Side-chain substitutions in a nanobody against PrtN

The target was the pyocin activator protein PrtN from Alphaproteobacteria.

Target sequence: MTTFDMLLAHFGGIPMIPLEAAAPYWGYEPDTLAKKVEAGDVRLPFFRLDTSQKAVRLVMLSDVAELLDERHRAASDNFLSKWDQE

Starting nanobody, numbered sequentially along the chain: QLQLQESGPGLVKPSETLSLTCTVSGGSVSGSNIALSWIRQPPGKGLEWIGHILGNGNTEYNPSLKNRVTISVDTSKNQFSLKLSSVTAADTAVYYCARYDFDKYMTISRGQGTLVTVSS

Predicted structure:
Amino acid sequence: MTTFDMLLAHFGGIPMIPLEAAAPYWGYEPDTLAKKVEAGDVRLPFFRLDTSQKAVRLVMLSDVAELLDERHRAASDNFLSKWDQE
Amino acid sequence: QLQLQESGPGLVKPSETLSLTCTVSGGSVSGSNIALSWIRQPPGKGLEWIGHILGNGNTEYNPSLKNRVTISVDTSKNQFSLKLSSVTAADTAVYYCARYDFDKYMTISRGQGTLVTVSS
Repeated sequence: MTTFDMLLAHFGGIPMIPLEAAAPYWGYEPDTLAKKVEAGDVRLPFFRLDTSQKAVRLVMLSDVAELLDERHRAASDNFLSKWDQE
Repeated sequence: QLQLQESGPGLVKPSETLSLTCTVSGGSVSGSNIALSWIRQPPGKGLEWIGHILGNGNTEYNPSLKNRVTISVDTSKNQFSLKLSSVTAADTAVYYCARYDFDKYMTISRGQGTLVTVSS
């Protein structure tokens, strides 16, 4: 079972969620996450359902899953490197 | 009280088109922050997203189902529909319709599900 499959099940079977629902995975407020995305610090593109600046911002669960997997892989590699040296 | 109800044939022959309709009551199929989706669960397996239609009319479909999927909305009847062409036994599943309201938070309303069996 992939990270995407678990997120999909958690969020009711749709492959995108509001930015507000994604932000906790980074421990950020939604606007902070948005600023970091716009600055290029987090590779999590968001889009709106229409052209209104007030429209809800959505992110794809596939992008969230990929970023979580990258963070886990990096943490795992760093852990194993330290254990191998010790 | 918002409710969704799936309707359509419970038995479909191989190579034919599976056709389901979702009737929404107590809420609208329309809205700028509304998404409407079809989901299925094959026996003994996890949920699989089939596709959705957004408030702006854009559709997205699961690539694993290729171009066999069509989702449409009938606002006058407050309904949305699924057509899945060229079915096989692998398409046997419980099919659910769902409505997502993304305004501020995420509210999910899902139907009870309907079993569709693909069998000769």

All structures and binding outcomes described here were computed rather than measured.

The first mutant combined the nanobody substitutions S32G in CDR1 and I108F in CDR3. Its predicted affinity was far lower than that of the starting design, which remained the running best. S32 had lain at the edge of target L49 and D50, and I108 had grazed target F11 and G12. The mutant could not be placed reliably on the target, and neither substitution could be blamed alone.

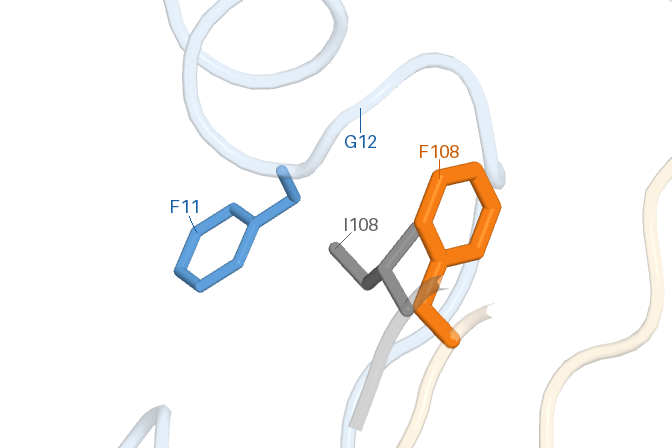
I108F beside target F11 and G12, with the old side chain gray, the new one orange and target residues blue. The close-ups each come from a single predicted structure, whose polar contacts are dashed; the text counts only contacts that most of the models share.

Y100I, in CDR3, raised predicted affinity and became the running best. The tyrosine had packed against target I14 and hydrogen-bonded to the backbone of target G12, whereas isoleucine kept only the packing. Binder L47, F102 and M106 gained contacts with target G12, L49 and I14, respectively, while binder H52 lost target P15. A smaller aliphatic side chain may have let its neighbors settle well enough to outweigh the lost bond.

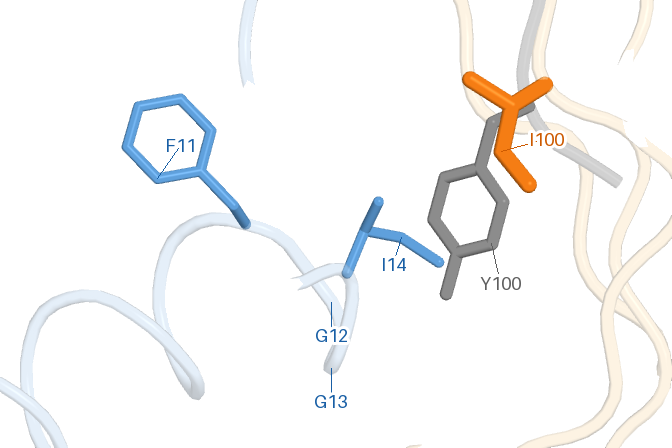
Y100I with target F11, G12, G13 and I14.

Predicted affinity was lower with M106F in CDR3. Methionine had rested on target I14, I17 and P18. Phenylalanine kept the last two and reached F11 and A21 but gave up I14, suggesting that a flexible chain fitted this nonpolar surface better than a rigid ring.

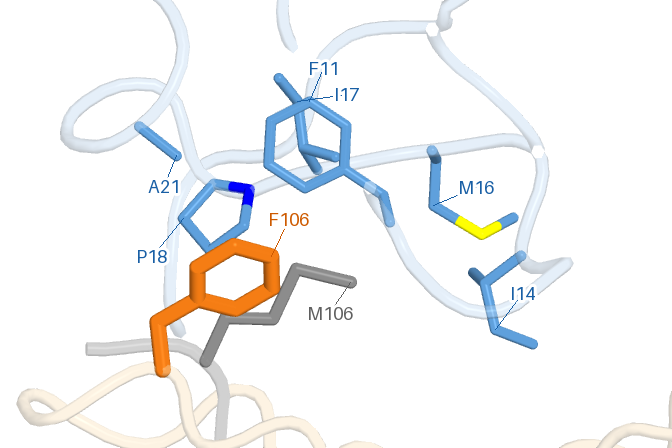
M106F among target F11, I14, I17, P18 and A21.

Pairing N33E in CDR1 with M106G gave a much lower predicted affinity. N33 had only skimmed target A55 and V56, and no dependable model of the new complex emerged. Glycine removed the side chain that had covered target I14, I17 and P18, while glutamate brought a charge near nonpolar residues. Either could have been costly.

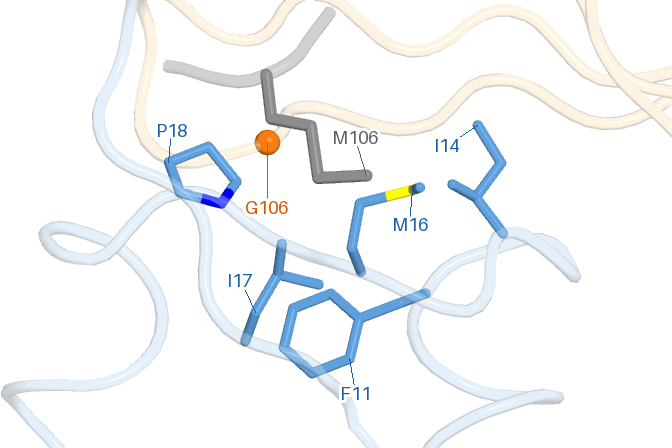
M106G with target I14, I17 and P18.

The CDR3 substitution F102M sharply lowered predicted affinity. The ring had packed against target I14, M16, L49 and L58, and with methionine the nanobody had no well-defined placement. Hydrophobicity alone was apparently insufficient, perhaps because this patch needed a broad, rigid partner.

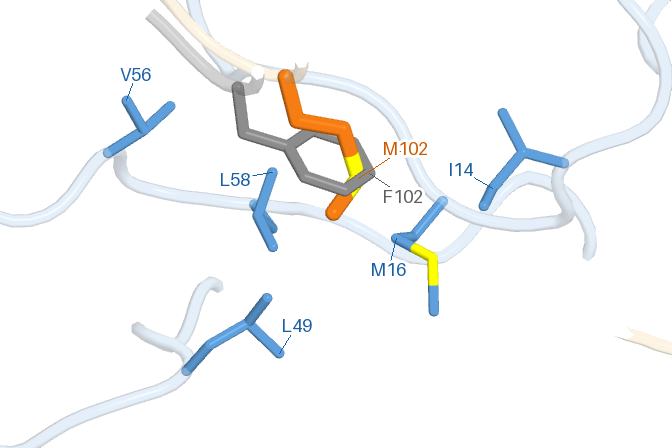
F102M among target I14, M16, L49 and L58.

At the same position, F102L lowered predicted affinity. Leucine made only glancing contact with target M16, P18, V56 and L58. The nanobody shifted, gaining some contacts elsewhere but losing others, including that of binder M106 with target I14. Leucine probably could not fill the space left by the ring.

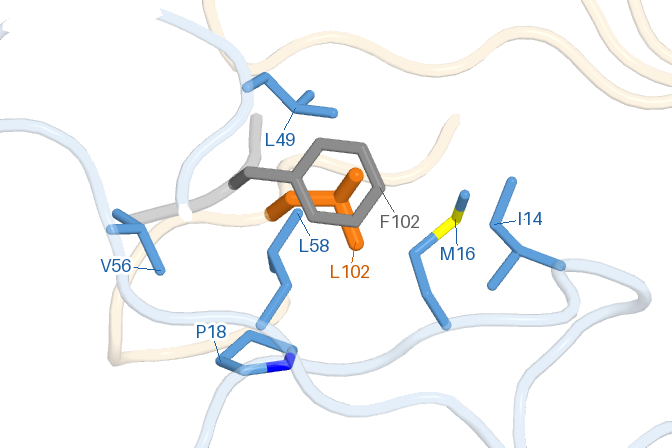
F102L with target M16, P18, V56 and L58.

The next mutant carried I34V in CDR1 and K104G in CDR3. Predicted affinity was higher, and both joined Y100I in the running best. V34 lightly touched target L49, where I34 had made no steady contact. K104 had lain against target E20, whereas glycine only brushed P18 and E20. Framework W49 also gained packing on target I14 and M16, so the trimmed loops may have seated the nanobody better, although the two effects were not separated.

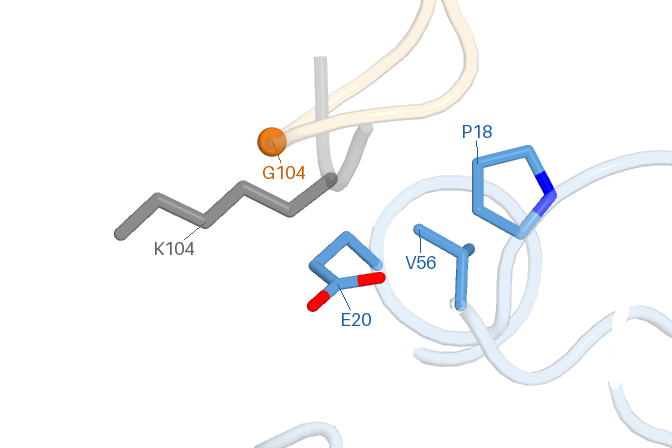
K104G near target P18, E20 and V56.

Shortening binder residue 100 with I100V gave a higher predicted affinity, and valine was carried forward. Both side chains packed against target I14, and the only other change was a lost contact between binder M106 and target F11. The contacts did not explain the gain.

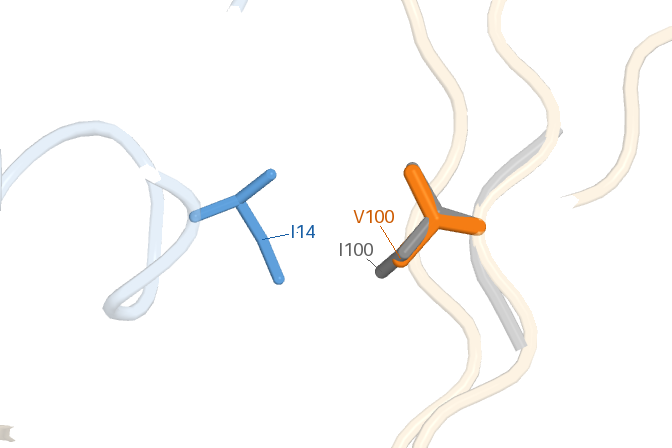
I100V beside target I14.

With M106Y, predicted affinity fell far below that of the running best. Tyrosine retained target I17 and P18 and hydrogen-bonded to the backbone of target M16, but, like phenylalanine, it lost I14. Binder W49 also lost its packing on target I14 and M16, as did binder N33 on target V56. The new bond apparently could not repay the disturbance caused by a bulky ring.

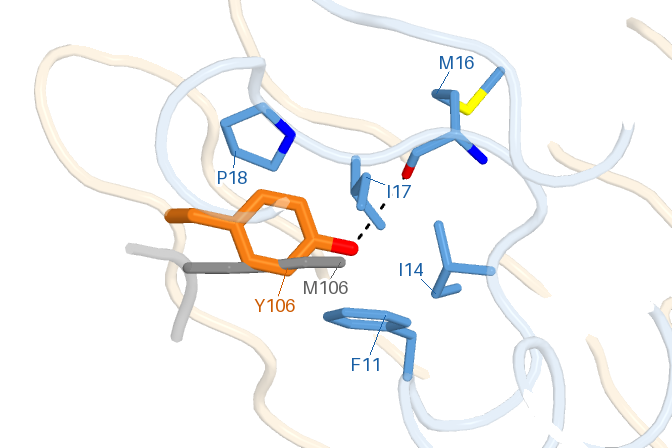
M106Y with target I14, M16, I17 and P18.

Two CDR3 substitutions together, F102V and Y105V, greatly lowered predicted affinity. In a shifted complex, V102 kept target L49, V56 and L58 and formed a backbone-to-backbone hydrogen bond with V56, but no longer reached I14 or M16. Binder residue 105 exchanged packing on target A21 for a faint contact with V56. The shorter reach at 102 was a plausible cause, though it was not isolated.

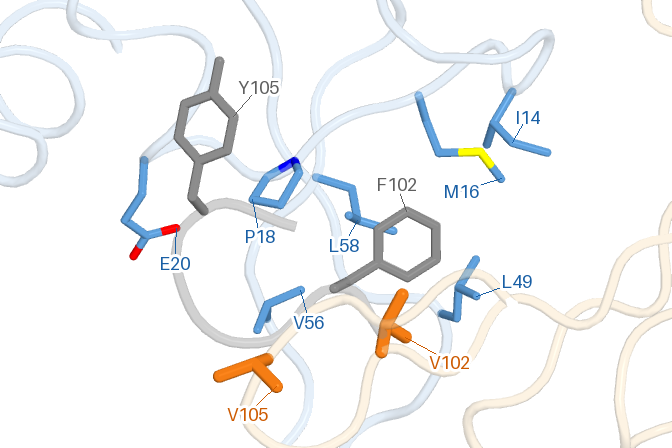
F102V and Y105V with target I14, M16, L49, V56 and L58.

Predicted affinity was far lower for I108H. Isoleucine had made only marginal contact with target F11, G12 and I14, yet the histidine mutant had no reliable placement. Such light contacts hardly explained the loss. Both mutants with a ring at 108 fared badly, so space or loop shape may have been limiting.

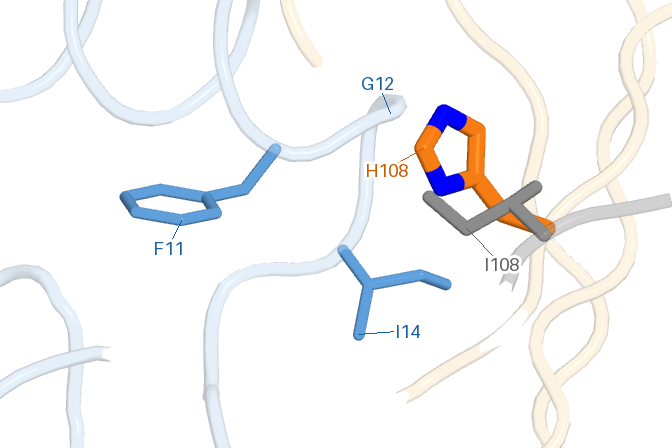
I108H near target F11, G12 and I14.

Combining N33L with E60I in CDR2 lowered predicted affinity. In the running best, N33 packed against target V56 and hydrogen-bonded to its backbone. Leucine, whose side chain cannot make that bond, lay against target Q53 instead. E60I removed a slight contact with target M16, and binder F102 gained target P18 but lost I14 and M16. The missing bond may have contributed, but so may E60I.

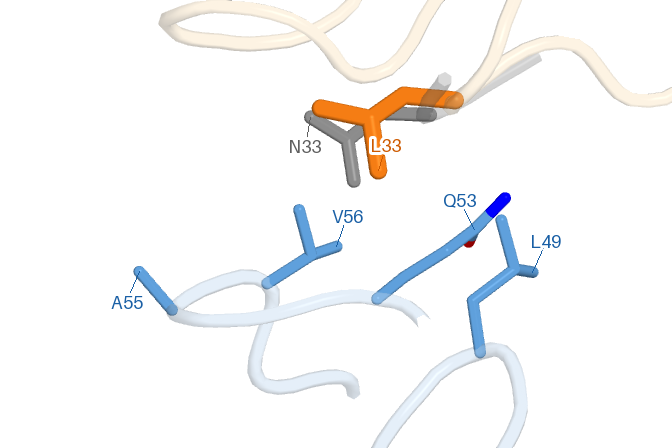
N33L with target L49, Q53, A55 and V56.

The CDR2 substitution N56H left predicted affinity about the same and was not retained. Histidine formed a hydrogen bond with target D50, which asparagine had scarcely reached. The bond may simply have replaced similar ones to water.

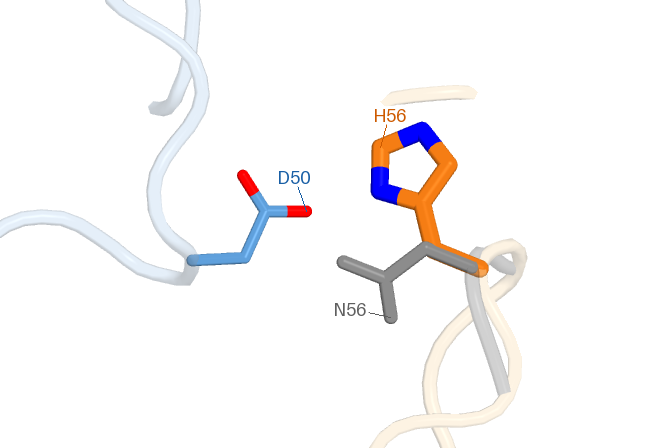
N56H beside target D50.

With N56R, predicted affinity was again essentially unchanged, and the running best stood. Arginine turned the weak contact with target D50 into a salt bridge. The cost of desolvating two charges and ordering a long side chain may have offset their attraction.

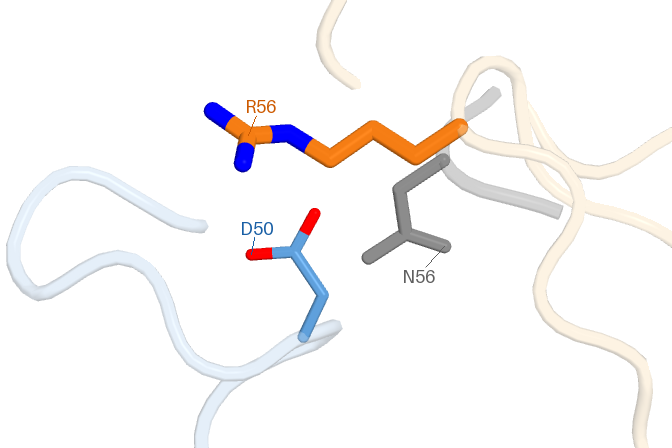
N56R beside target D50.

A mutant bearing V100A and F102E had a much lower predicted affinity. Both original residues had packed against target I14, and the new complex could not be modelled with confidence. Alanine offered less packing surface, while glutamate replaced the ring with a charge, probably a poor match for the hydrophobic patch. Their separate costs remained unknown.

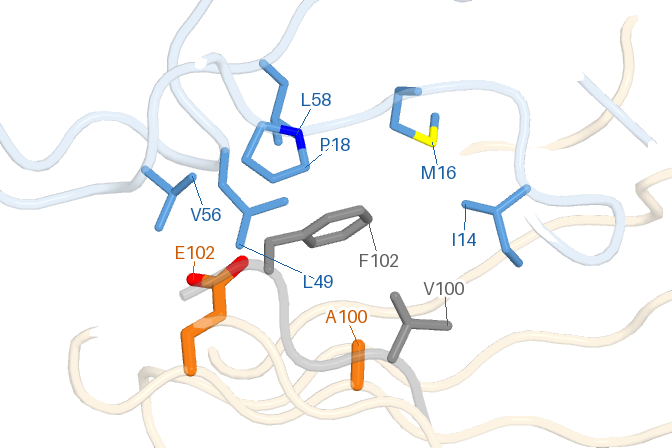
V100A and F102E laid onto the earlier design's pose, with target I14, M16, L49, V56 and L58.

When N33T accompanied F102V, predicted affinity dropped steeply. Threonine made no lasting contact where asparagine had bonded to the backbone of target V56, and valine kept only V56 among the ring's former partners. The result agreed with the other replacements of F102, although N33T could have shared the responsibility.

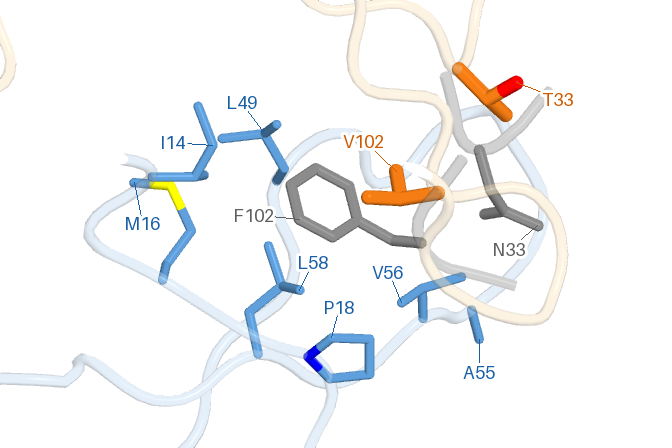
N33T and F102V with target I14, M16, A55 and V56.

G104P together with M106Y, both in CDR3, gave a far lower predicted affinity. Proline, like glycine, hardly touched target E20. Tyrosine packed against target F11, I17 and P18 but again missed I14. M106Y alone had already caused a large loss, so proline evidently did not rescue it.

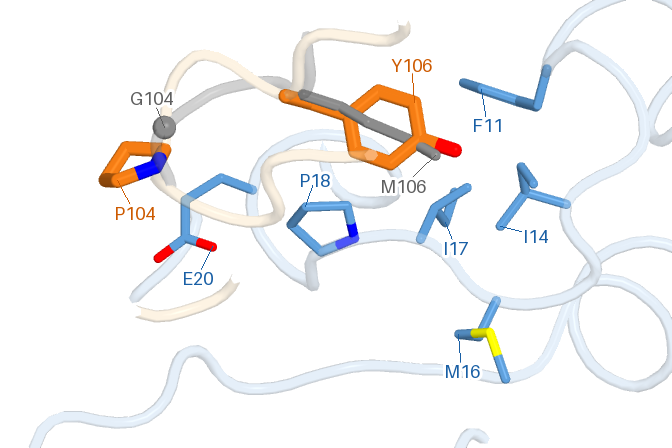
G104P and M106Y with target F11, I14, I17, P18 and E20.

Y105N made little difference to predicted affinity and was not carried forward. Tyrosine had packed against target A21, whereas asparagine only grazed P18, E20 and A21, and binder I108 gained packing on target F11. The ring at 105 thus seemed dispensable.

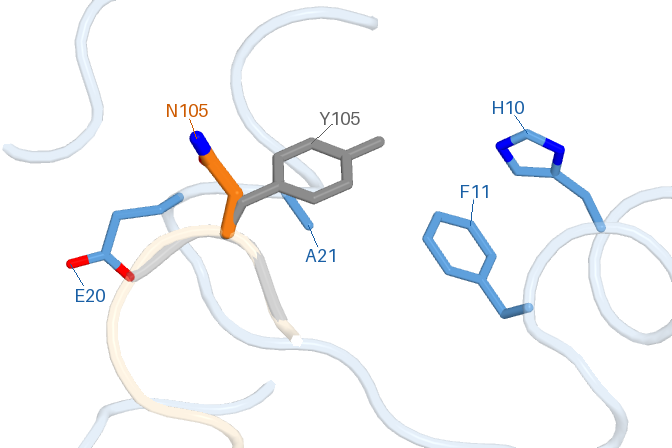
Y105N near target H10, F11, E20 and A21.

The best design overall carried I34V, Y100V and K104G. Its predicted affinity was far higher than that of the start, and its interface was modelled with confidence.

Final sequence: QLQLQESGPGLVKPSETLSLTCTVSGGSVSGSNVALSWIRQPPGKGLEWIGHILGNGNTEYNPSLKNRVTISVDTSKNQFSLKLSSVTAADTAVYYCARVDFDGYMTISRGQGTLVTVSS

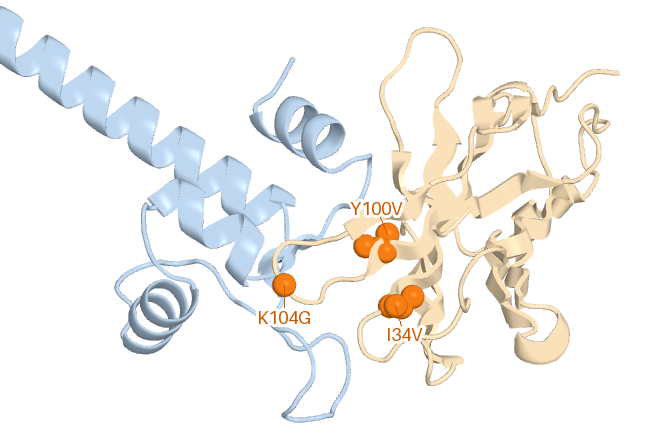
The final complex, with the target pale blue, the nanobody pale orange and the side chains that differ from the start as orange spheres.

The predictions favored a binder that closely covered the nonpolar surface around target I14, M16, I17, P18, L49, V56 and L58. CDR3 carried much of this interface, with a small branched side chain at 100, phenylalanine at 102 and a flexible methionine at 106, all meeting target I14. Framework I39, L47 and W49 covered target G12 to M16, supported by CDR2 residues H52 on target M16 and L54 on target L49, though none of these was varied. The favored design also kept asparagine at 33 and isoleucine at 108, and had valine at 34 paired with glycine at 104.

The changes to avoid, according to the predictions, were replacing F102, even with another hydrophobic residue, and placing rings at binder positions 106 or 108. New polar bonds to target D50 brought no clear benefit, which suggested that nonpolar fit mattered more to this target than added hydrogen bonds or salt bridges.